User: The target is the Mu-like prophage FluMu N-terminal domain-containing protein from Acetobacter, or possibly one domain of it.

Target sequence: MATPPKKPEIDPALEDAKKAFEGSVAVTSNGHDCVVRPGEIIVICRDPGFRRAGIEHKAMKVYKPGELKKHQLETLRTEPKLEIIEVG

Starting nanobody (VHH): QLQLVESGGGLVQAGGSLRLSCTASGFTYLMGWFRQGPGKEREFVASILVRVHFIFYADSVKGRFTISRDNAKNTLYLQMNSLKSEDTAVYYCATGGRRSLKIINAEEVDYWGKGTRVTVSS

This is the structural model for those sequences.
């Protein structure tokens, strides 16, 4: 059994740089506490294990710019089981 | 149709605290606060995604401001601590649309309150 995923790994040097740029947001939720930059995408799934667009979704994942292809993102946006939150 | 009623603004000294409230008359998906300082455009402050209870803060207020919601009263709160003069603004309660949201983009807000004025004196 895999342990539950932790917050997305954030490089401390990158985190400091994000504080210097406007538009960054802090995300907090039960068990999640991270900083997200403009251009990043948060995908929240209330039914972990659900597959869509070639991805098995976890409860929450932050995607960096370019990690999701445009076709994947279009598909994910139409899925009622997912919440898609774009920063910026 | 949907109405947002803010309260709690006022005059406070730097380092002080205020608590803003916003009651919504109906269902909301994303509730939050924006603010508009003198001569500036409205800027994002904090929001809460109601259905999954995720909370978002602008970096400039994290650690000082706390957003919360009383689901039974359909009321959104913003606790503002360690206030600075740059926090002086009219604070607007706002609700957002459903699916994919740009959480810091005022142009995607569906409903605005009329605002409550916060003045932080030095």
């Amino acid at each position: 059994m895999a342990t539950p995923p932790k917050k997305p790994e954030i490089d401390p040097a990158l985190e400091d740089a994000k504080k210097a740029f406007e538009g960054s947001v802090a995300v907090t939720s039960n068990g999640h506490d991270c900083v997200v930059r403009p251009g990043e995408i948060i995908v929240i799934c209330r039914d972990p294990g659900f597959r869509r667009a070639g991805i098995e979704h976890k409860a929450m994942k932050v995607y960096k710019p370019g990690e999701l292809k445009k076709h994947q993102l279009e598909t994910l946006r139409t899925e009622p089981k997912l919440e898609i939150i774009e920063v910026g | 149709q949907l109405q947002l009623v803010e309260s709690g603004g006022g005059l406070v000294q730097a380092g002080g605290s205020l608590r803003l409230s916003c009651t919504a008359s109906g269902f909301t998906y994303l509730m939050g606060w924006f603010r508009q300082g003198p001569g500036k455009e409205r800027e994002f402050v904090a929001s809460i995604l109601v259905r999954v209870h995720f909370i978002f803060y602008a970096d400039s207020v994290k650690g000082r401001f706390t957003i919360s919601r009383d689901n039974a009263k359909n009321t959104l709160y913003l606790q503002m601590n360690s206030l600075k003069s740059e926090d002086t603004a009219v604070y607007y309660c706002a609700t957002g649309g459903r699916r994919s949201l740009k959480i810091i983009n005022a142009e995607e807000v569906d409903y605005w309150g009329k605002g409550t004025r916060v003045t932080v004196s030095s």

Where does this binder sit?

Expert: It lies against the target's strands, pairing backbone to backbone with target Ala26 and Thr28 on one side and Ile84 and Glu86 on the other. Its side chains cover target Val25, Val27, Ile44 and Ile85. Numbering is sequential along each chain, with no antibody scheme. All structures and outcomes here are computed predictions, not laboratory measurements.

User: Each variant is compared with the best so far, the parent sequence. What does the binder replacement V52T do?

Expert: V52T is expected to help. Valine only rests against target Arg46. Threonine, similar in size but carrying a hydroxyl, keeps that contact, reaches Ile44 and hydrogen-bonds to Glu83, while its backbone bonds to Asn30. A small polar group seems to suit this partly charged patch. This variant becomes the parent sequence.

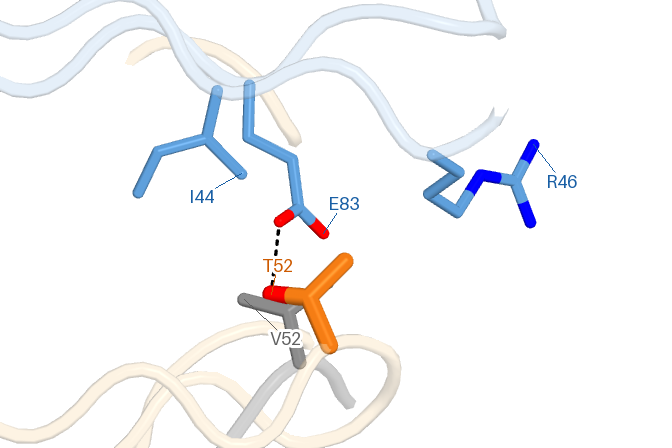
V52T, with the old side chain gray, the new one orange, and target Ile44, Arg46 and Glu83 blue. Here and below, any dashes link polar atoms that lie close in one sampled model; only those that persist from model to model count as bonds in the text.

User: What about L49I with L101E?

Expert: That pair is expected to hurt badly. In the parent sequence, binder Leu49 touches target Glu83 and Ile85, while binder Leu101 lies against Ile85 and pairs its backbone with Ile84 and Glu86. The variant cannot be placed reliably on the target, and this comparison cannot separate the two replacements.

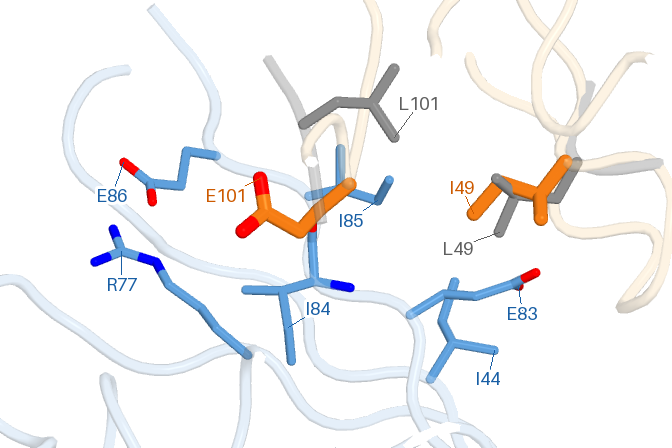
L49I and L101E overlaid on the parent pose, near target Glu83, Ile84, Ile85 and Glu86.

User: And L101D alone?

Expert: L101D is also expected to hurt greatly, and no dependable binding mode remains. Aspartate probably fares poorly because it brings a negative charge to where leucine meets the target's nonpolar Ile85, close to acidic Glu86.

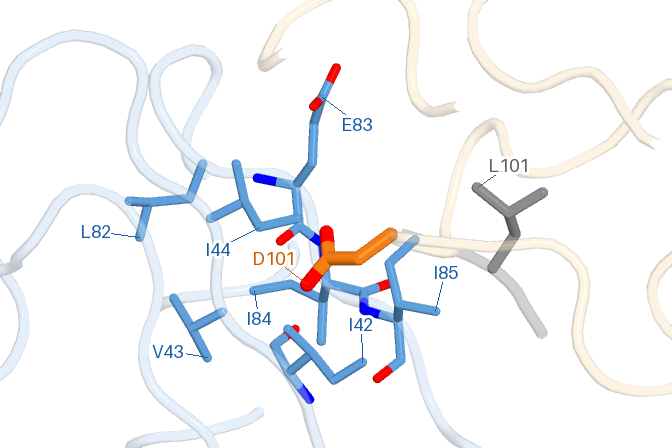
L101D overlaid on the parent pose, near target Glu83, Ile84 and Ile85.

User: How does R51D fare?

Expert: It is expected to hurt severely. Binder Arg51 sits near the like charge of target Arg46, so reversing the charge might look attractive, yet the binder's placement becomes uncertain. Aspartate may be repelled by target Glu83, which forms a salt bridge with Arg51 in the starting design.

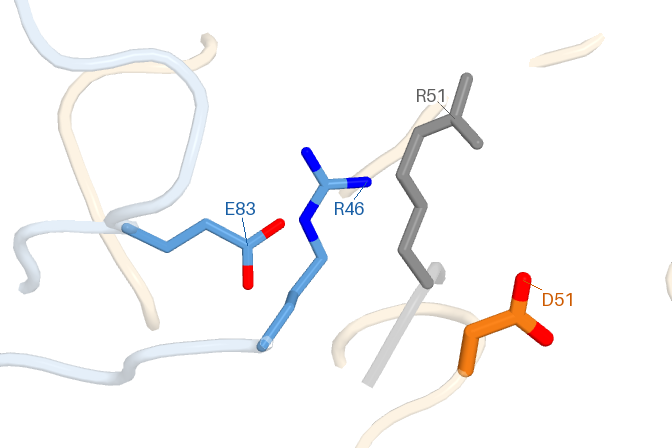
R51D on the parent pose, with target Arg46 and Glu83.

User: What happens with L101M?

Expert: Little change is expected. Methionine keeps the backbone hydrogen bonds to target Ile84 and Glu86 but loses leucine's contact with Ile85. This suggests that the pairing matters more than that particular contact. The parent sequence keeps leucine.

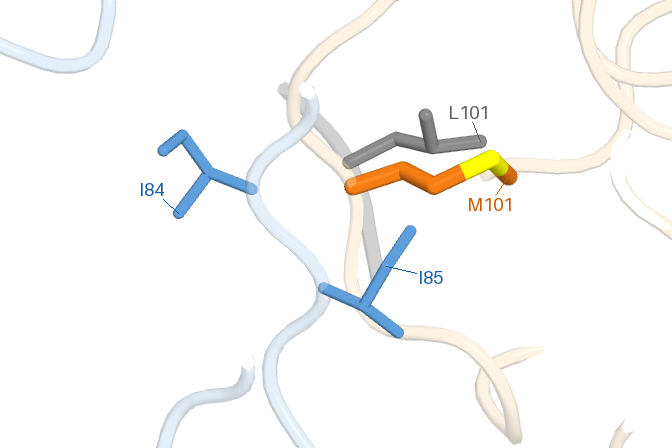
L101M beside target Ile84 and Ile85.

User: And R51N?

Expert: R51N is expected to hurt a great deal. It removes the positive charge near target Arg46, but leaves no trustworthy pose. Since a neutral side chain suffers as an acidic one does, repulsion alone is an insufficient explanation. Arginine's reach or positive charge probably matters.

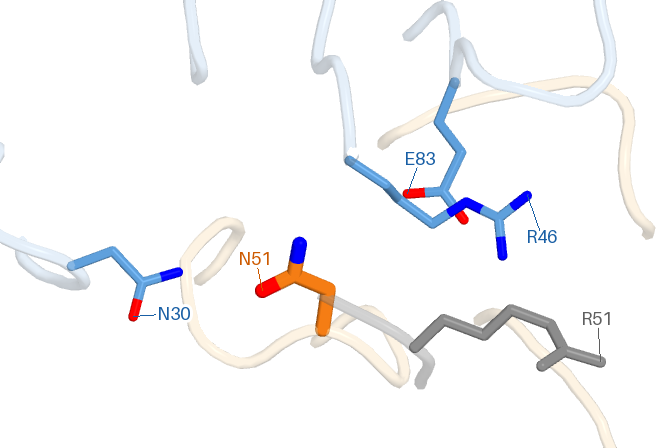
R51N on the parent pose, with target Asn30, Arg46 and Glu83.

User: What if L49I is combined with F54R?

Expert: Together they are expected to hurt sharply. Binder Phe54 normally nestles among target Asn30, His32, Ile44 and Met60, and binder Leu49 against Glu83 and Ile85, but the variant has no convincing placement. Arginine may be ill suited to the partly nonpolar site. However, both variants containing L49I fare badly, so that replacement could be responsible too.

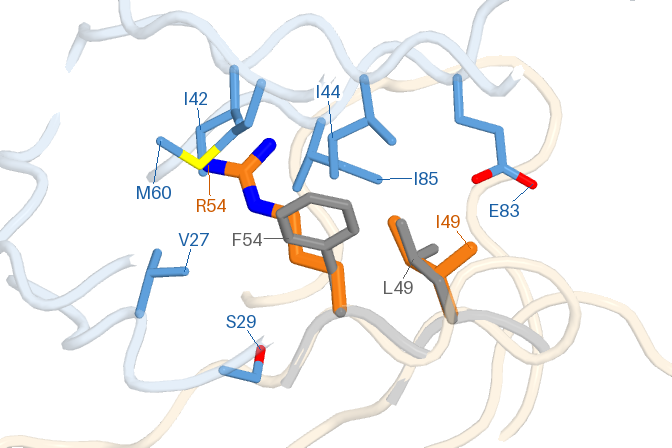
L49I and F54R overlaid on the parent pose, near target Ile44, Met60, Glu83 and Ile85.

User: What does F56S do?

Expert: F56S is expected to hurt heavily. The binder's phenylalanine covers target Val27 and Ile42, and with serine the complex is no longer predicted reliably. A small polar side chain presumably cannot cover this hydrophobic patch.

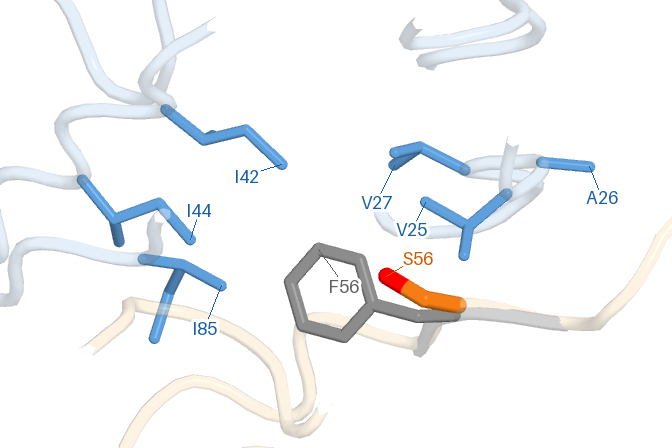
F56S on the parent pose, with target Val25, Val27, Ile42 and Ile85.

User: How about I104N?

Expert: This replacement is expected to help greatly. Isoleucine leans on target Val87, whereas asparagine hydrogen-bonds to the backbones of target Gly23 and Gly88. Glycines leave their backbone accessible, which likely suits an amide. Elsewhere, binder Arg51 regains its salt bridge with target Glu83 and bonds to the backbone of Pro80, and binder Arg99 bonds to that of target Glu79. I104N joins V52T in the parent sequence.

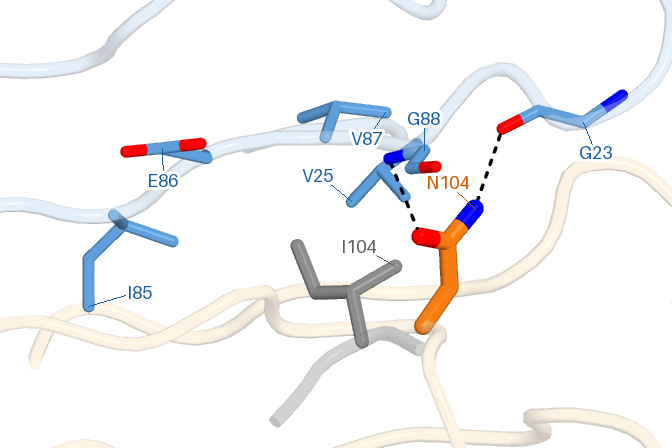
I104N among target Gly23, Val25, Val87 and Gly88.

User: What is the outcome for K102H?

Expert: It is expected to hurt badly. Binder Lys102 lies against target Glu86, and with histidine no clear binding mode emerges. A long, positive side chain may complement that glutamate better than a shorter, mostly neutral ring.

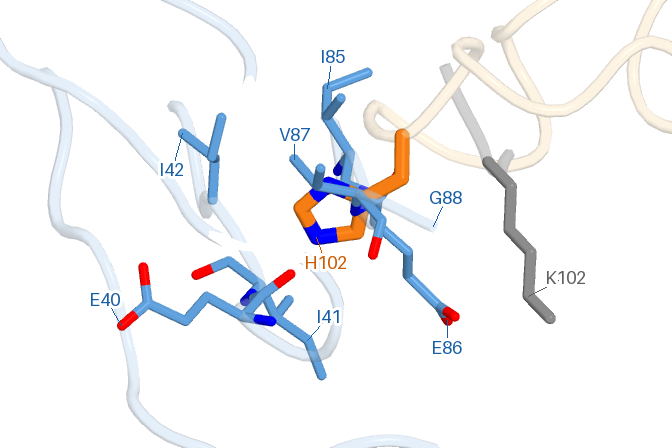
K102H overlaid on the parent pose, near target Glu40, Glu86, Val87 and Gly88.

User: And S100V?

Expert: S100V is expected to hurt. Valine still touches target Arg77 and Ile84, but lacks the hydroxyl that serine uses to bond to Arg77. Binder Arg51 also loses its links to target Pro80 and Glu83. New contacts further along the binder loop, including a backbone bond from Ile103 to target Gly88, apparently do not compensate.

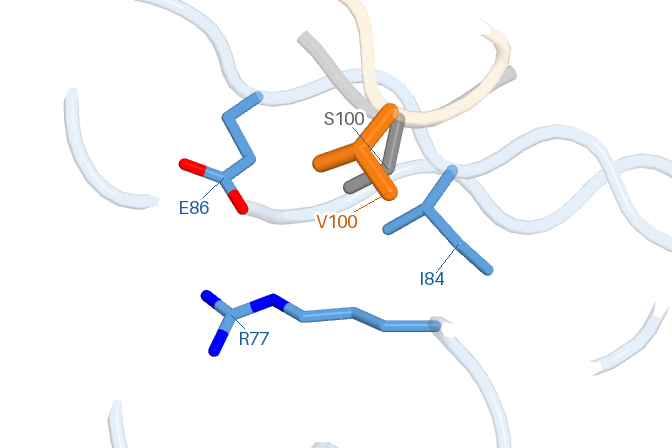
S100V beside target Arg77, Ile84 and Glu86.

User: What about F56Y?

Expert: F56Y is expected to hurt severely. Tyrosine adds just a hydroxyl to the ring covering target Val27 and Ile42, yet the binder no longer docks convincingly. Taken with F56S, this suggests a snug, nonpolar site with little tolerance for a hydroxyl.

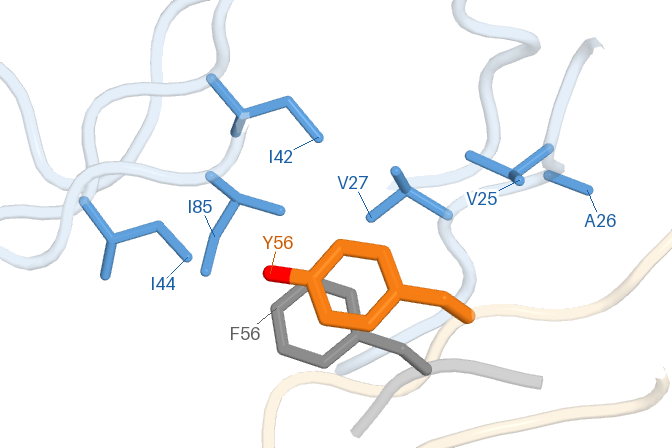
F56Y with target Val25, Val27, Ile42 and Ile85.

User: How do L101I and V109Y do together?

Expert: The pair is expected to help. Binder Ile101 keeps leucine's backbone bonds to target Ile84 and Glu86, and binder position 109 makes no consistent target contact with either side chain. Binder Phe56 gains contact with target Ile85, while the binder's Arg51 and Ile103 let go of target Pro80 and Val87, respectively. These contacts do not clearly explain the gain, and neither replacement can be credited alone. Both enter the parent sequence.

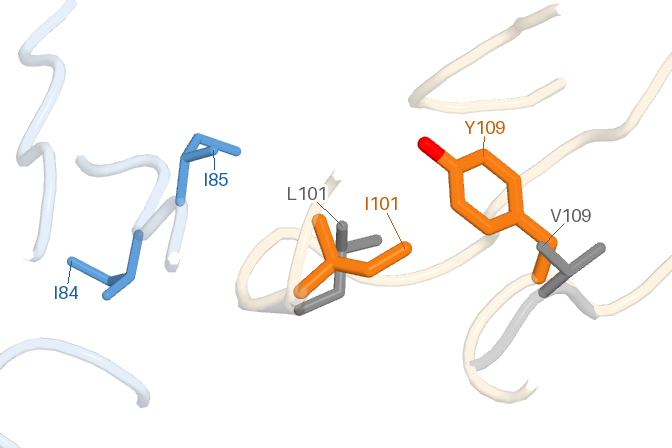
The L101I and V109Y variant, with target Ile84 and Ile85.

User: What about R99Y with S100F?

Expert: They are expected to hurt greatly. Binder Arg99 hydrogen-bonds to the backbones of target Glu79 and Leu82, touches Pro80 and Glu83, and pairs with Ile84, whereas tyrosine merely grazes Arg77. Binder Phe100 meets target Ile85 but gives up serine's contacts with Arg77 and Ile84. Binder Ile101 also loses its backbone bond to Ile84, so the bulky rings seem to pull this loop out of alignment, though their separate effects are unknown.

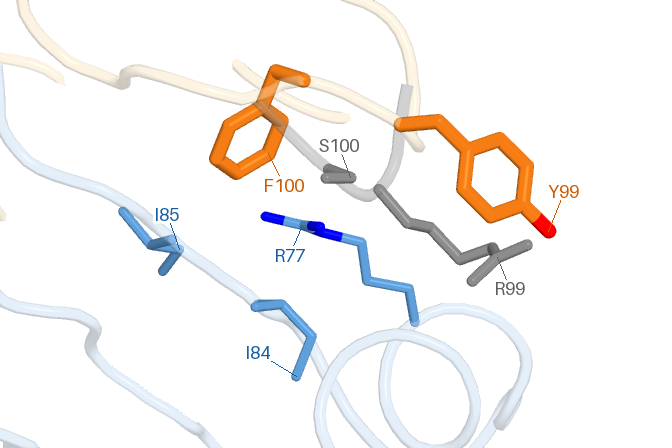
R99Y and S100F near target Arg77, Ile84 and Ile85, with the parent binder laid onto the variant's pose.

User: And F54Y?

Expert: F54Y is expected to leave things much as they are. Tyrosine touches the same target residues as phenylalanine: Asn30, His32, Ile44 and Met60. This partly polar site appears to have room for a hydroxyl without rewarding it. Phenylalanine stays.

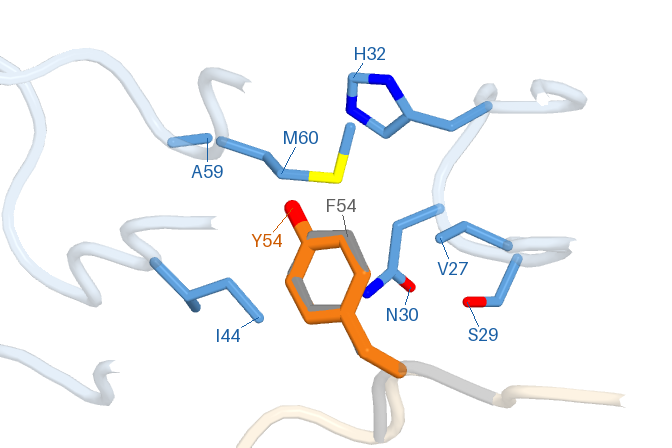
F54Y among target Asn30, His32, Ile44 and Met60.

User: What does I55A do?

Expert: Alanine here is expected to hurt. It keeps the backbone pairing with target Thr28, but loses both the packing and the backbone hydrogen bond to Ser29. Binder Arg99 also loses contacts with target Pro80, Glu83 and Ile84, although binder Tyr29 and Arg98 gain others in that area. Isoleucine, which favors strands, may steady the wider interface, and it is retained.

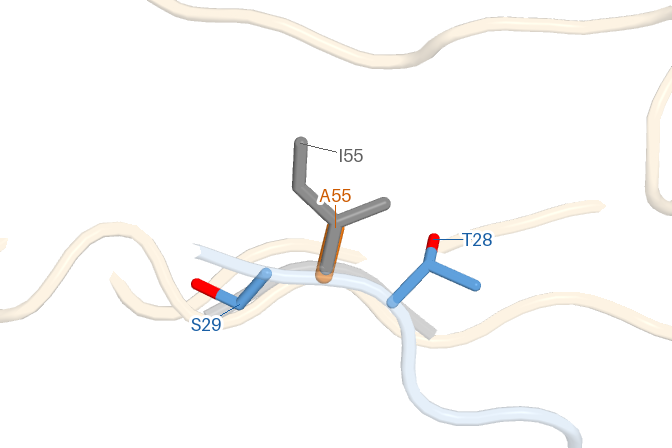
I55A beside target Thr28 and Ser29.

User: Which design is best overall?

Expert: The variant carrying V52T, L101I, I104N and V109Y. Together these are expected to help greatly relative to the start, and the interface is predicted with confidence, though real binding is unknown.

Its sequence: QLQLVESGGGLVQAGGSLRLSCTASGFTYLMGWFRQGPGKEREFVASILVRTHFIFYADSVKGRFTISRDNAKNTLYLQMNSLKSEDTAVYYCATGGRRSIKINNAEEYDYWGKGTRVTVSS

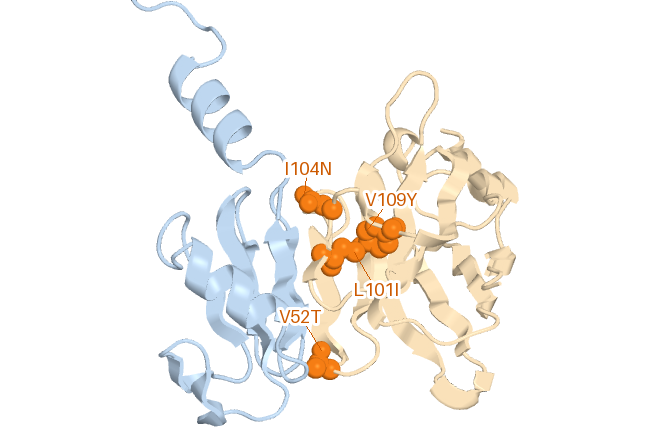
The whole final complex, with the target pale blue, the binder pale orange and side chains that differ from the start as orange spheres.

User: What does this target want from a binder?

Expert: The predictions favor backbone pairing along two target strands: binder Ile55 and Tyr57 with target Thr28 and Ala26, and binder Arg99, Ile101 and Ile103 with target Ile84 and Glu86. They also favor nonpolar cover from binder Phe44, Leu49, Phe56 and Ile103 over target Val25, Val27, Ile42 and Ile85. Binder position 54 accepts phenylalanine or tyrosine, and position 101 accepts leucine, methionine or, alongside V109Y, isoleucine.

Around that core, they favor specific polar partners: binder Arg51 and Thr52 for target Glu83, binder Ser100 for target Arg77, and binder Lys102 beside target Glu86, with the binder's Arg99 and Asn104 reaching target backbone.

They disfavor an acid at binder position 101, short polar substitutes for Arg51, serine or tyrosine at 56, alanine at 55, valine at 100, histidine at 102, and aromatic rings at 99 and 100 together.